# Fitting a helical minibinder to adenosylhomocysteinase

A protein surface rich in leucine, valine and aromatic rings poses a problem of fit. A binder has to cover those oily side chains without crowding them, while accommodating the charges and backbone groups scattered among them. Here the surface belonged to adenosylhomocysteinase from Saccharopolyspora shandongensis, and the binder was 65 residues long.

The target sequence, possibly one domain of the enzyme: MDHHDTVTVPDSGGVADEMAWIQRNSPLLDSYVRGLVGDGSFQGLRVAVALHIDPKTGFLATVLQDAGAEVVVGGSNPRTTRDDVVAHLRERGIETVGRRGEPVEDWRAGLLSIGDSEPDLVLDDDVELVVLMAEHQPEKLARVRSTPSNRTADTA

The starting binder: SSSSSSEKIIEALRKFLAHLKANGENEADVEIFYKLAELQYQFGKISEEDFEIAKKLIEEFEESQ

Modelled complex:
């Protein structure tokens, strides 16, 4: 039989499938994403993403990369990191730091390495990256782009 | 201009949320849209006023779930 058994049940290993499912099942999100990509909306920007490393974050990172960004990814919580997502993003050339269950010291060092990349934009749910940058890399945090009200909010 | 780009993003968000309400969905789709809009706000593609509108639209959607 020359035919490969291609009927496999995609389970936890299908990161690309999980990410494709997100876009395929939301035509309006698909439209918005295609607009961002087509316009190169993030061209030339370095974007730091410090979220739970799961398929949603993986999809977000690939959209940003496809829209022209240089993306670096780290985990906001090492207990939730999916190592298969980390591997997938690295395979796409997206710098990704962290591993599931890593010691807190490794986790903090990974986030600081993301700050050292001198991001233009930061997406940070739990303010862990921003807090670490403020403490250890305030000059690099100051370079992160913001609106005037963002700057005011940052100082409050 | 950033205001014209901002209006397009808010219009897209309204259509997106109306579609989600009509068809039922999970929170992941709304979260991804919001994260992308937040980044555009950071580098000036969305005005503060429009980003506040976006936040309110998403909050109202989430409360209706």

The binder's second helix made most of the initial contacts, with the first helix resting alongside. Each mutant added several swaps to the best design so far and was compared with it. All structures and changes in binding came from computation, not experiment.

## The second helix and the target's strands

The first mutant combined F33→Y, L36→F, Q40→L and E52→N. Binder F33 lay against target L29 and Y32, and binder L36 among target Y32, L36, L60 and V63. Q40 hydrogen-bonded to target Y32 and touched F42, while E52 had no lasting partner.

It ranked far lower and was dropped. No reliable bound arrangement emerged, so contacts could not explain the result, though a phenyl ring at position 36 may have fitted poorly.

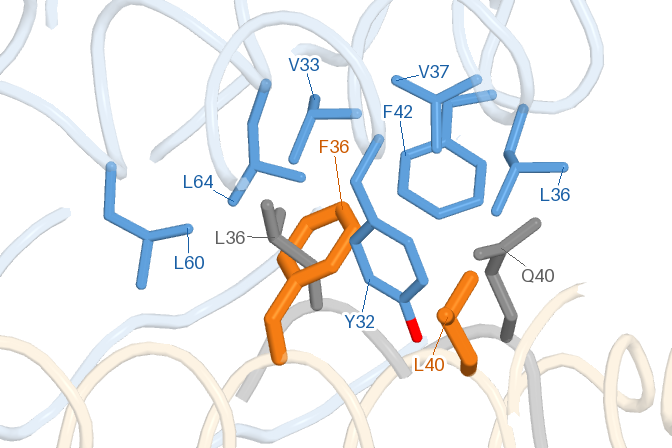
Binder swaps L36→F and Q40→L near target Y32, F42 and L60, with old side chains gray, new ones orange and target residues blue. Each close-up shows one of several predicted models, with close polar atoms joined by dashes; the text goes by what most predictions agree on, which may be fewer bonds.

Next came K8→R, K15→D, E38→Q and F43→A. On the first helix, K8 had no steady contact and K15 grazed target L28. On the second, E38 leaned on target L123, and F43 on target L45, L121 and R145.

These swaps were predicted to boost binding and were carried forward. A43 kept only target L121, Q38 just brushed L123, and R8 and D15 had no steady partners. Binder E27 gained target P27, while Q40 lost its hydrogen bond. The contacts offered no clear reason for the gain, but the ring at 43 appeared dispensable.

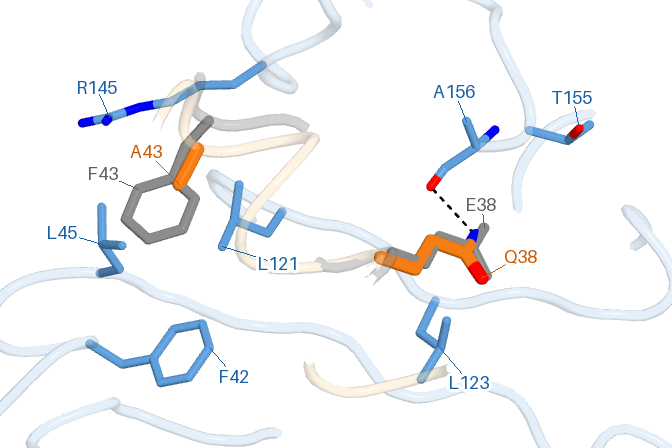
Binder swaps F43→A and E38→Q beside target L45, L121, L123 and R145.

D29→E, Q38→Y, L39→I and E48→H followed. Binder D29 formed a salt bridge with target K56 and a backbone hydrogen bond to S26. L39 nestled among target F42, V47, L64, L121 and L123, Q38 skimmed L123, and E48 was free.

The mutant ranked lower. The binder shifted, and although Y38 met target L123, E29 touched only target L29 and I39 lost L64 and L123. Isoleucine branches nearer the backbone than leucine and perhaps filled the pocket less well; the lost salt bridge may also have mattered.

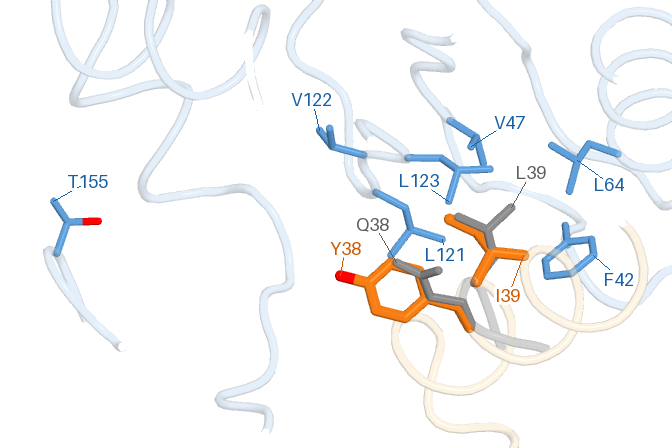
Binder swaps L39→I and Q38→Y among target F42, V47, L64 and L123.

## Along the target's helices

Another mutant carried F16→Y, E27→N, F33→L and Q40→V. Binder F16 touched target P27 and L28, and E27 hydrogen-bonded to the backbone of target L28 and L29. F33 covered target L28 and Y32, and Q40 target L36 and F42.

The set was predicted to diminish binding. In a shifted pose, Y16 and L33 reached target L29 and V40 kept its neighbours, but N27 lost contact altogether. Giving up those backbone hydrogen bonds was one plausible cost.

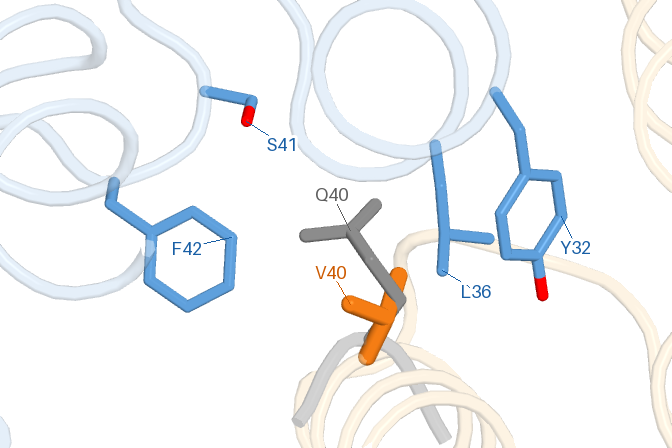
Binder swap Q40→V near target Y32, L36, S41 and F42.

A28→V, F33→D, Y41→F and Q42→K were tried together. Binder A28 sat against target W21 and N25, F33 against L28 and Y32, and Y41 against T147. Q42 hydrogen-bonded to the backbone of target V122.

This one ranked much lower. K42 preserved the hydrogen bond and F41 moved to target P148, but V28 and D33 hardly reached the target as the binder shifted. Aspartate is costly to strip of water, so it probably suited the oily surroundings of position 33 badly.

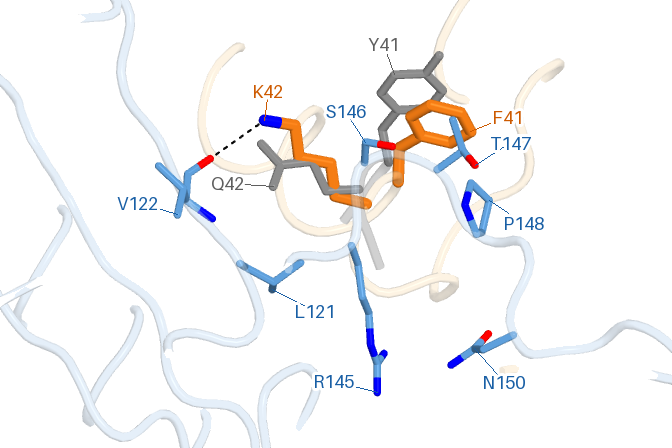
Binder swaps Q42→K and Y41→F beside target V122, T147 and P148.

The next swaps were E27→D, D29→A, L36→A and Y41→L. Binder E27 held the target backbone, D29 paired with target K56, and Y41 rested on target T147. Binder L36 was surrounded by target Y32, L36, L60, V63 and L64.

The combination was predicted to be harmful. After the binder moved, A36 touched only target Y32, A29 met target L29 without a salt bridge, and D27 and L41 made glancing contacts. Four shorter side chains likely left too much uncovered.

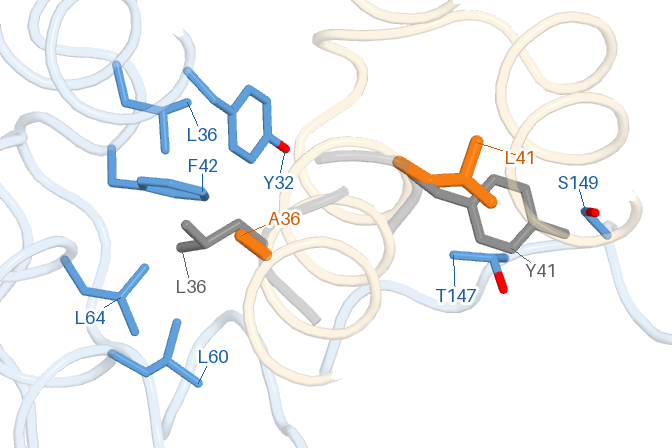
Binder swaps L36→A and Y41→L with target Y32, L60, L64 and T147.

Then came L17→Y, E27→L, L36→K and E48→K. Binder L17 grazed target L28 and E48 was free, while E27 and L36 still held their backbone bonds and oily pocket, respectively.

The mutant ranked far lower, with no dependable placement on the target. Burying a lysine charge among leucines was a likely penalty, although there were no contacts to confirm it.

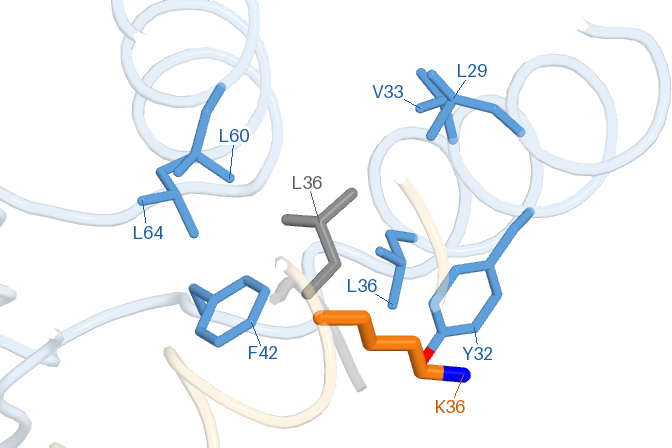
Binder swap L36→K, laid onto the earlier design's pose, among target Y32, V33, L60 and L64.

H19→D, F33→Y and A37→V spanned two helices. Binder H19 had no steady contact at this stage, F33 lay on target L28 and Y32, and A37 brushed Y32.

This mutant ranked higher and became the best design so far. The binder resettled, with Y33 against target L29, Y32, V33 and L36, and V37 grazing target L36. D19 touched target L28 and hydrogen-bonded to Y32, while E27 left target S26 and P27. A closer fit around target Y32 may explain the gain. F33→Y had also been in the first mutant, suggesting that its companions caused that earlier drop.

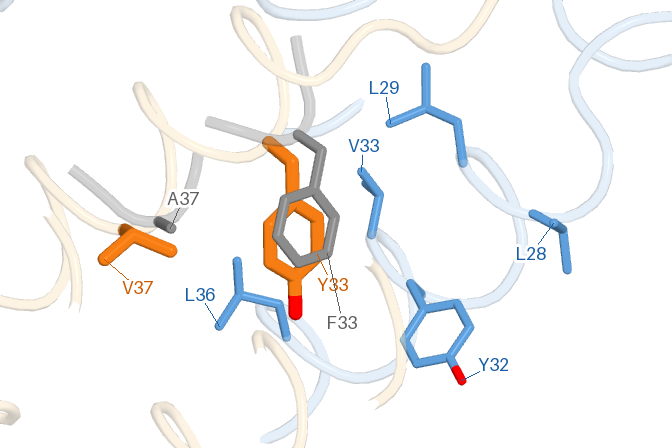
Binder swaps F33→Y and A37→V against target L29, Y32, V33 and L36.

## The hydrophobic centre

On that new background came S2→A, L39→Q and Y41→A. Binder S2 had no partner, L39 filled its pocket between target helix and strands, and Y41 touched target T147 and P148.

Binding was predicted to diminish. A2 stayed free and A41 kept only P148. Q39 gained a hydrogen bond to the backbone of target V122 but retained just F42 of its oily neighbours, apparently a poor exchange for leucine's packing.

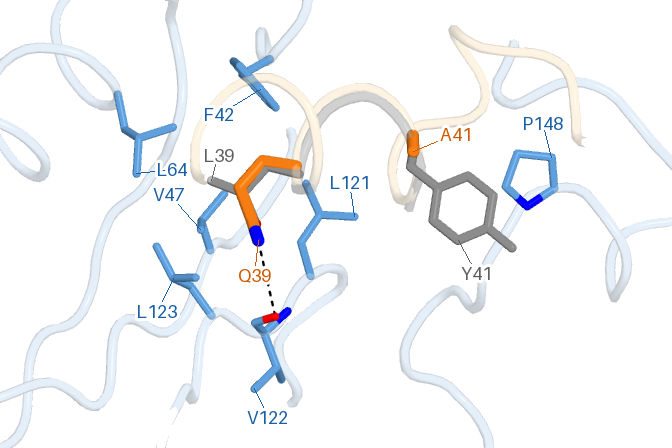
Binder swaps L39→Q and Y41→A near target F42, V47, V122 and P148.

S2→L, N26→T, Q40→L and E48→D made up the next mutant. Binder S2 and N26 were free, and E48 skimmed target S149. Q40 touched target L36 and F42, hydrogen-bonding to S41 and the backbone of L36.

The swaps were predicted to be harmless but no real help, and were not kept. L40 retained both hydrophobic neighbours, and the other new residues had no steady contacts. Nonpolar packing may have made up for glutamine's hydrogen bonds.

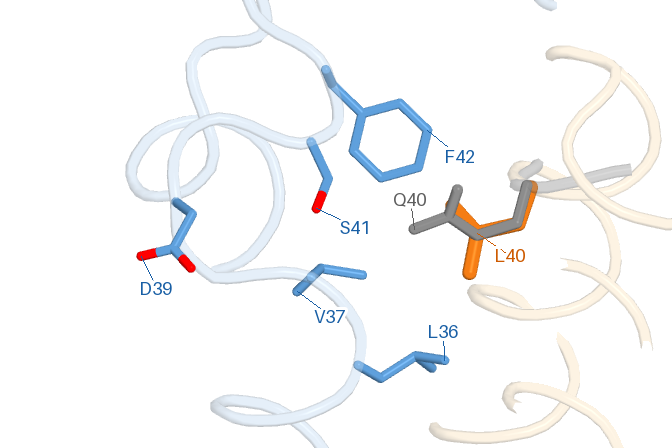
Binder swap Q40→L beside target L36, S41 and F42.

Q40→L returned alongside K35→Y, L36→H and Q38→M. Binder K35 stretched across target L51, L60 and L123 and formed a salt bridge with D125. Binder L36 touched target V33, L36, V37, L60 and L64, Q38 grazed target L123, and Q40 still had its hydrogen bonds.

All four were carried forward, as the set was predicted to be helpful. Y35 kept lysine's three leucine neighbours without the salt bridge, and H36 fitted against target V33, V37, L60 and V63. M38 settled onto target L123, and L40 onto target L36 and F42. Better coverage of oily surface plausibly outweighed the lost polar bonds, though no single swap could be credited.

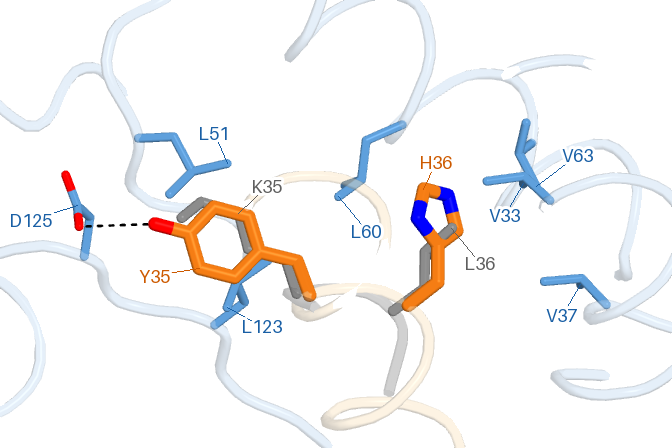
Binder swaps L36→H and K35→Y among target V33, L51, L60, L123 and D125.

## The rim near target K56 and the adjoining pockets

N26→T, A28→E and E62→I came next. Binder N26 and A28 both lightly touched target K56, while E62 had no partner.

The result ranked far lower. E28 still only grazed K56, and T26 and I62 made no steady contact. The binder shifted, pulling D15 and F16 off target Y32. Position 28 may favor a small residue, but the local contacts did not explain so large a drop.

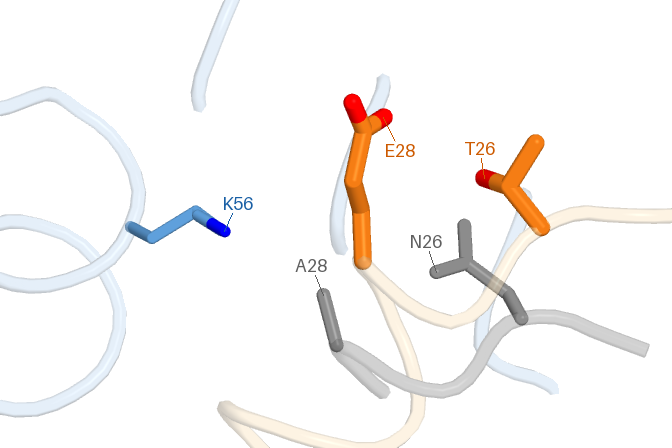
Binder swaps A28→E and N26→T near target K56.

Another mutant joined A28→L, H36→N, L40→Y and Y41→F. Binder A28 brushed target K56, H36 occupied its valine-rich pocket, L40 covered target L36 and F42, and Y41 met target T147.

It was predicted to diminish binding sharply. New contacts were plentiful: L28 reached target I22, Y40 hydrogen-bonded to target D39 and S41, and F41 added target N150. However, N36 kept only target V37, so gains at the rim perhaps could not repay an underfilled centre.

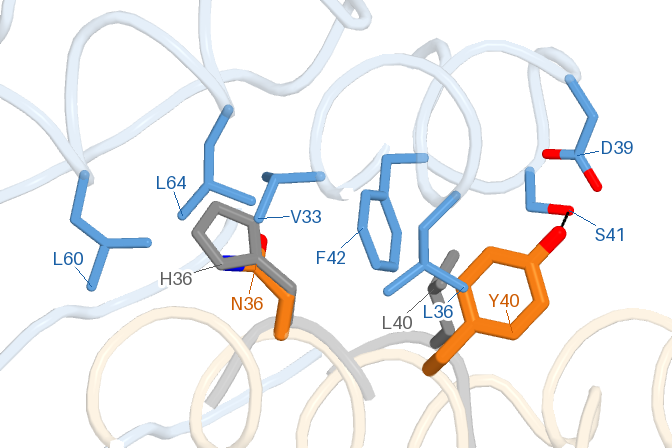
Binder swaps H36→N and L40→Y with target V33, D39, S41, F42 and L60.

N26→T, E48→D and K55→E changed the periphery. Binder N26 skimmed target K56, E48 skimmed target P148, and K55 was free.

The mutant ranked lower. None of the new residues held a steady contact, and binder K45 left target S41. The first two swaps had been tolerated earlier, which cast suspicion on K55→E, but the background differed and the contacts gave no clear cause.

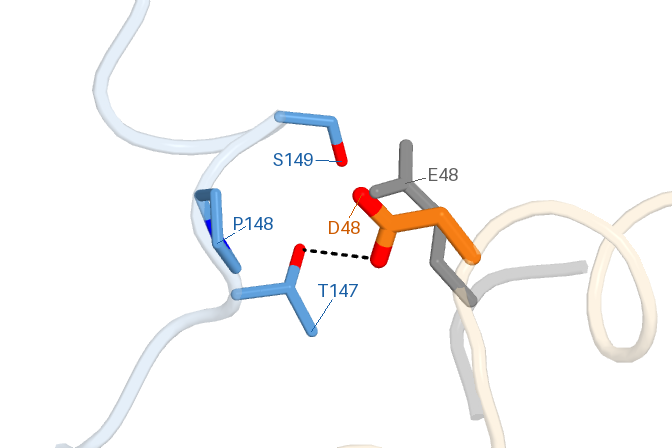
Binder swap E48→D near target T147, P148 and S149.

N26→E and D29→T were paired with a reversal, H36→L. Binder N26 grazed target K56, D29 bonded to both K56 and S26, and H36 lay against target V33, V37, L60 and V63.

Together they were predicted to be harmful. The restored leucine touched target V33, L60, V63 and L64, and E26 brushed target W21. T29 kept only target L29. Since leucine had served at 36 before, the loss of D29's polar bonds seemed the likelier cost, even though binder E31 took up a salt bridge with K56.

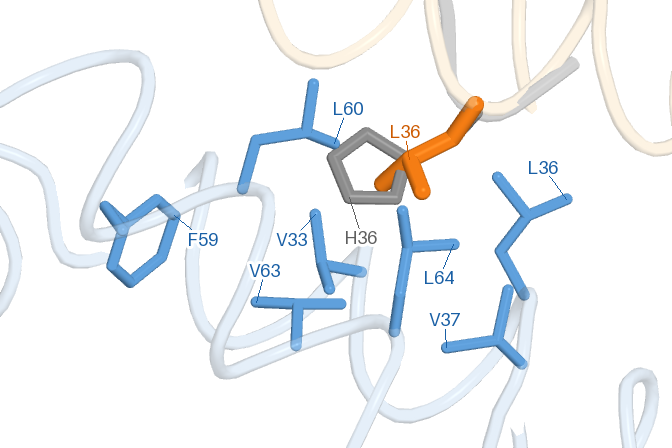
Binder swap H36→L among target V33, V37, L60, V63 and L64.

A28→Y, I32→F, V37→A and Y41→M ran along the second helix. Binder A28 and V37 grazed target K56 and L36, respectively. I32 sat against target L29 and K56, and Y41 against T147.

This mutant ranked much lower. Y28 engaged target K56 and F32 touched target L29, F59 and L60, but A37 and M41 lost contact. Binder D15 also left target Y32, and F16 left target L29. The two added rings may have levered the first helix out of place.

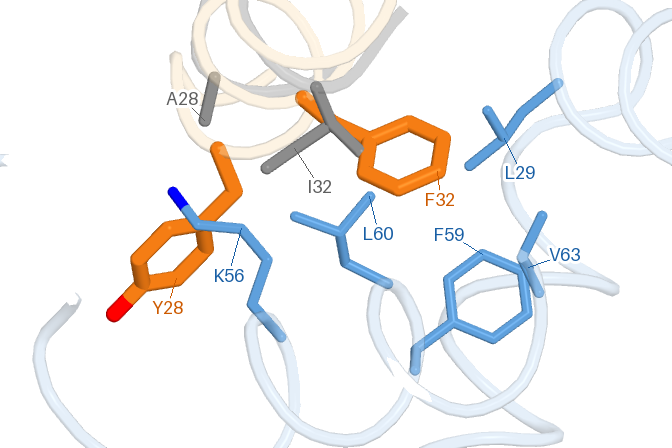
Binder swaps I32→F and A28→Y beside target L29, K56, F59 and L60.

## The whole interface

The best design overall combined K8→R, K15→D and F43→A with H19→D, F33→Y and A37→V, then K35→Y, L36→H and Q40→L. Position 38 passed from glutamate through glutamine to methionine. The design ranked far higher than the start, with a confidently predicted interface.

Its sequence: SSSSSSERIIEALRDFLADLKANGENEADVEIYYYHVMLLYQAGKISEEDFEIAKKLIEEFEESQ

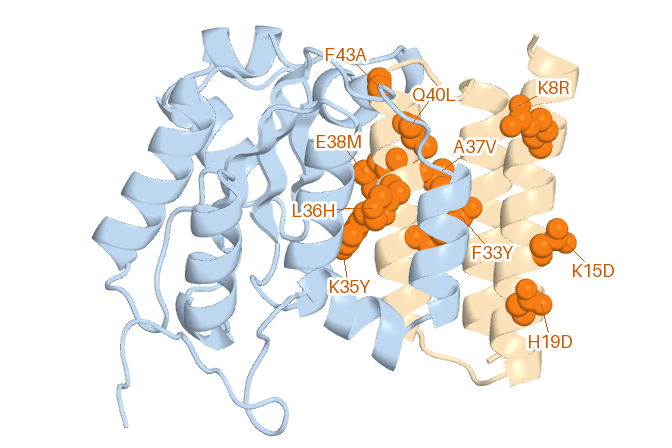
The whole final complex, with the target pale blue, the binder pale orange and side chains that differ from the start as orange spheres.

Because swaps came in groups, the lessons for single positions remain inferences. The predictions favored a largely hydrophobic second helix: leucine at 39 in the pocket by target F42 and V47, histidine or leucine at 36, and tyrosines at 33 and 35. Isoleucine at 32, methionine at 38, leucine or glutamine at 40 and tyrosine at 41 extended that face, and alanine sufficed at 43.

Around it, they favored binder F16 and D19 against target L28 and Y32, D29 paired with target K56, and Q42 bonded to the backbone of target V122. They disfavored mutants that enlarged binder A28, replaced D29, L39 or Y41, shrank position 36, or placed a charge at 33 or 36.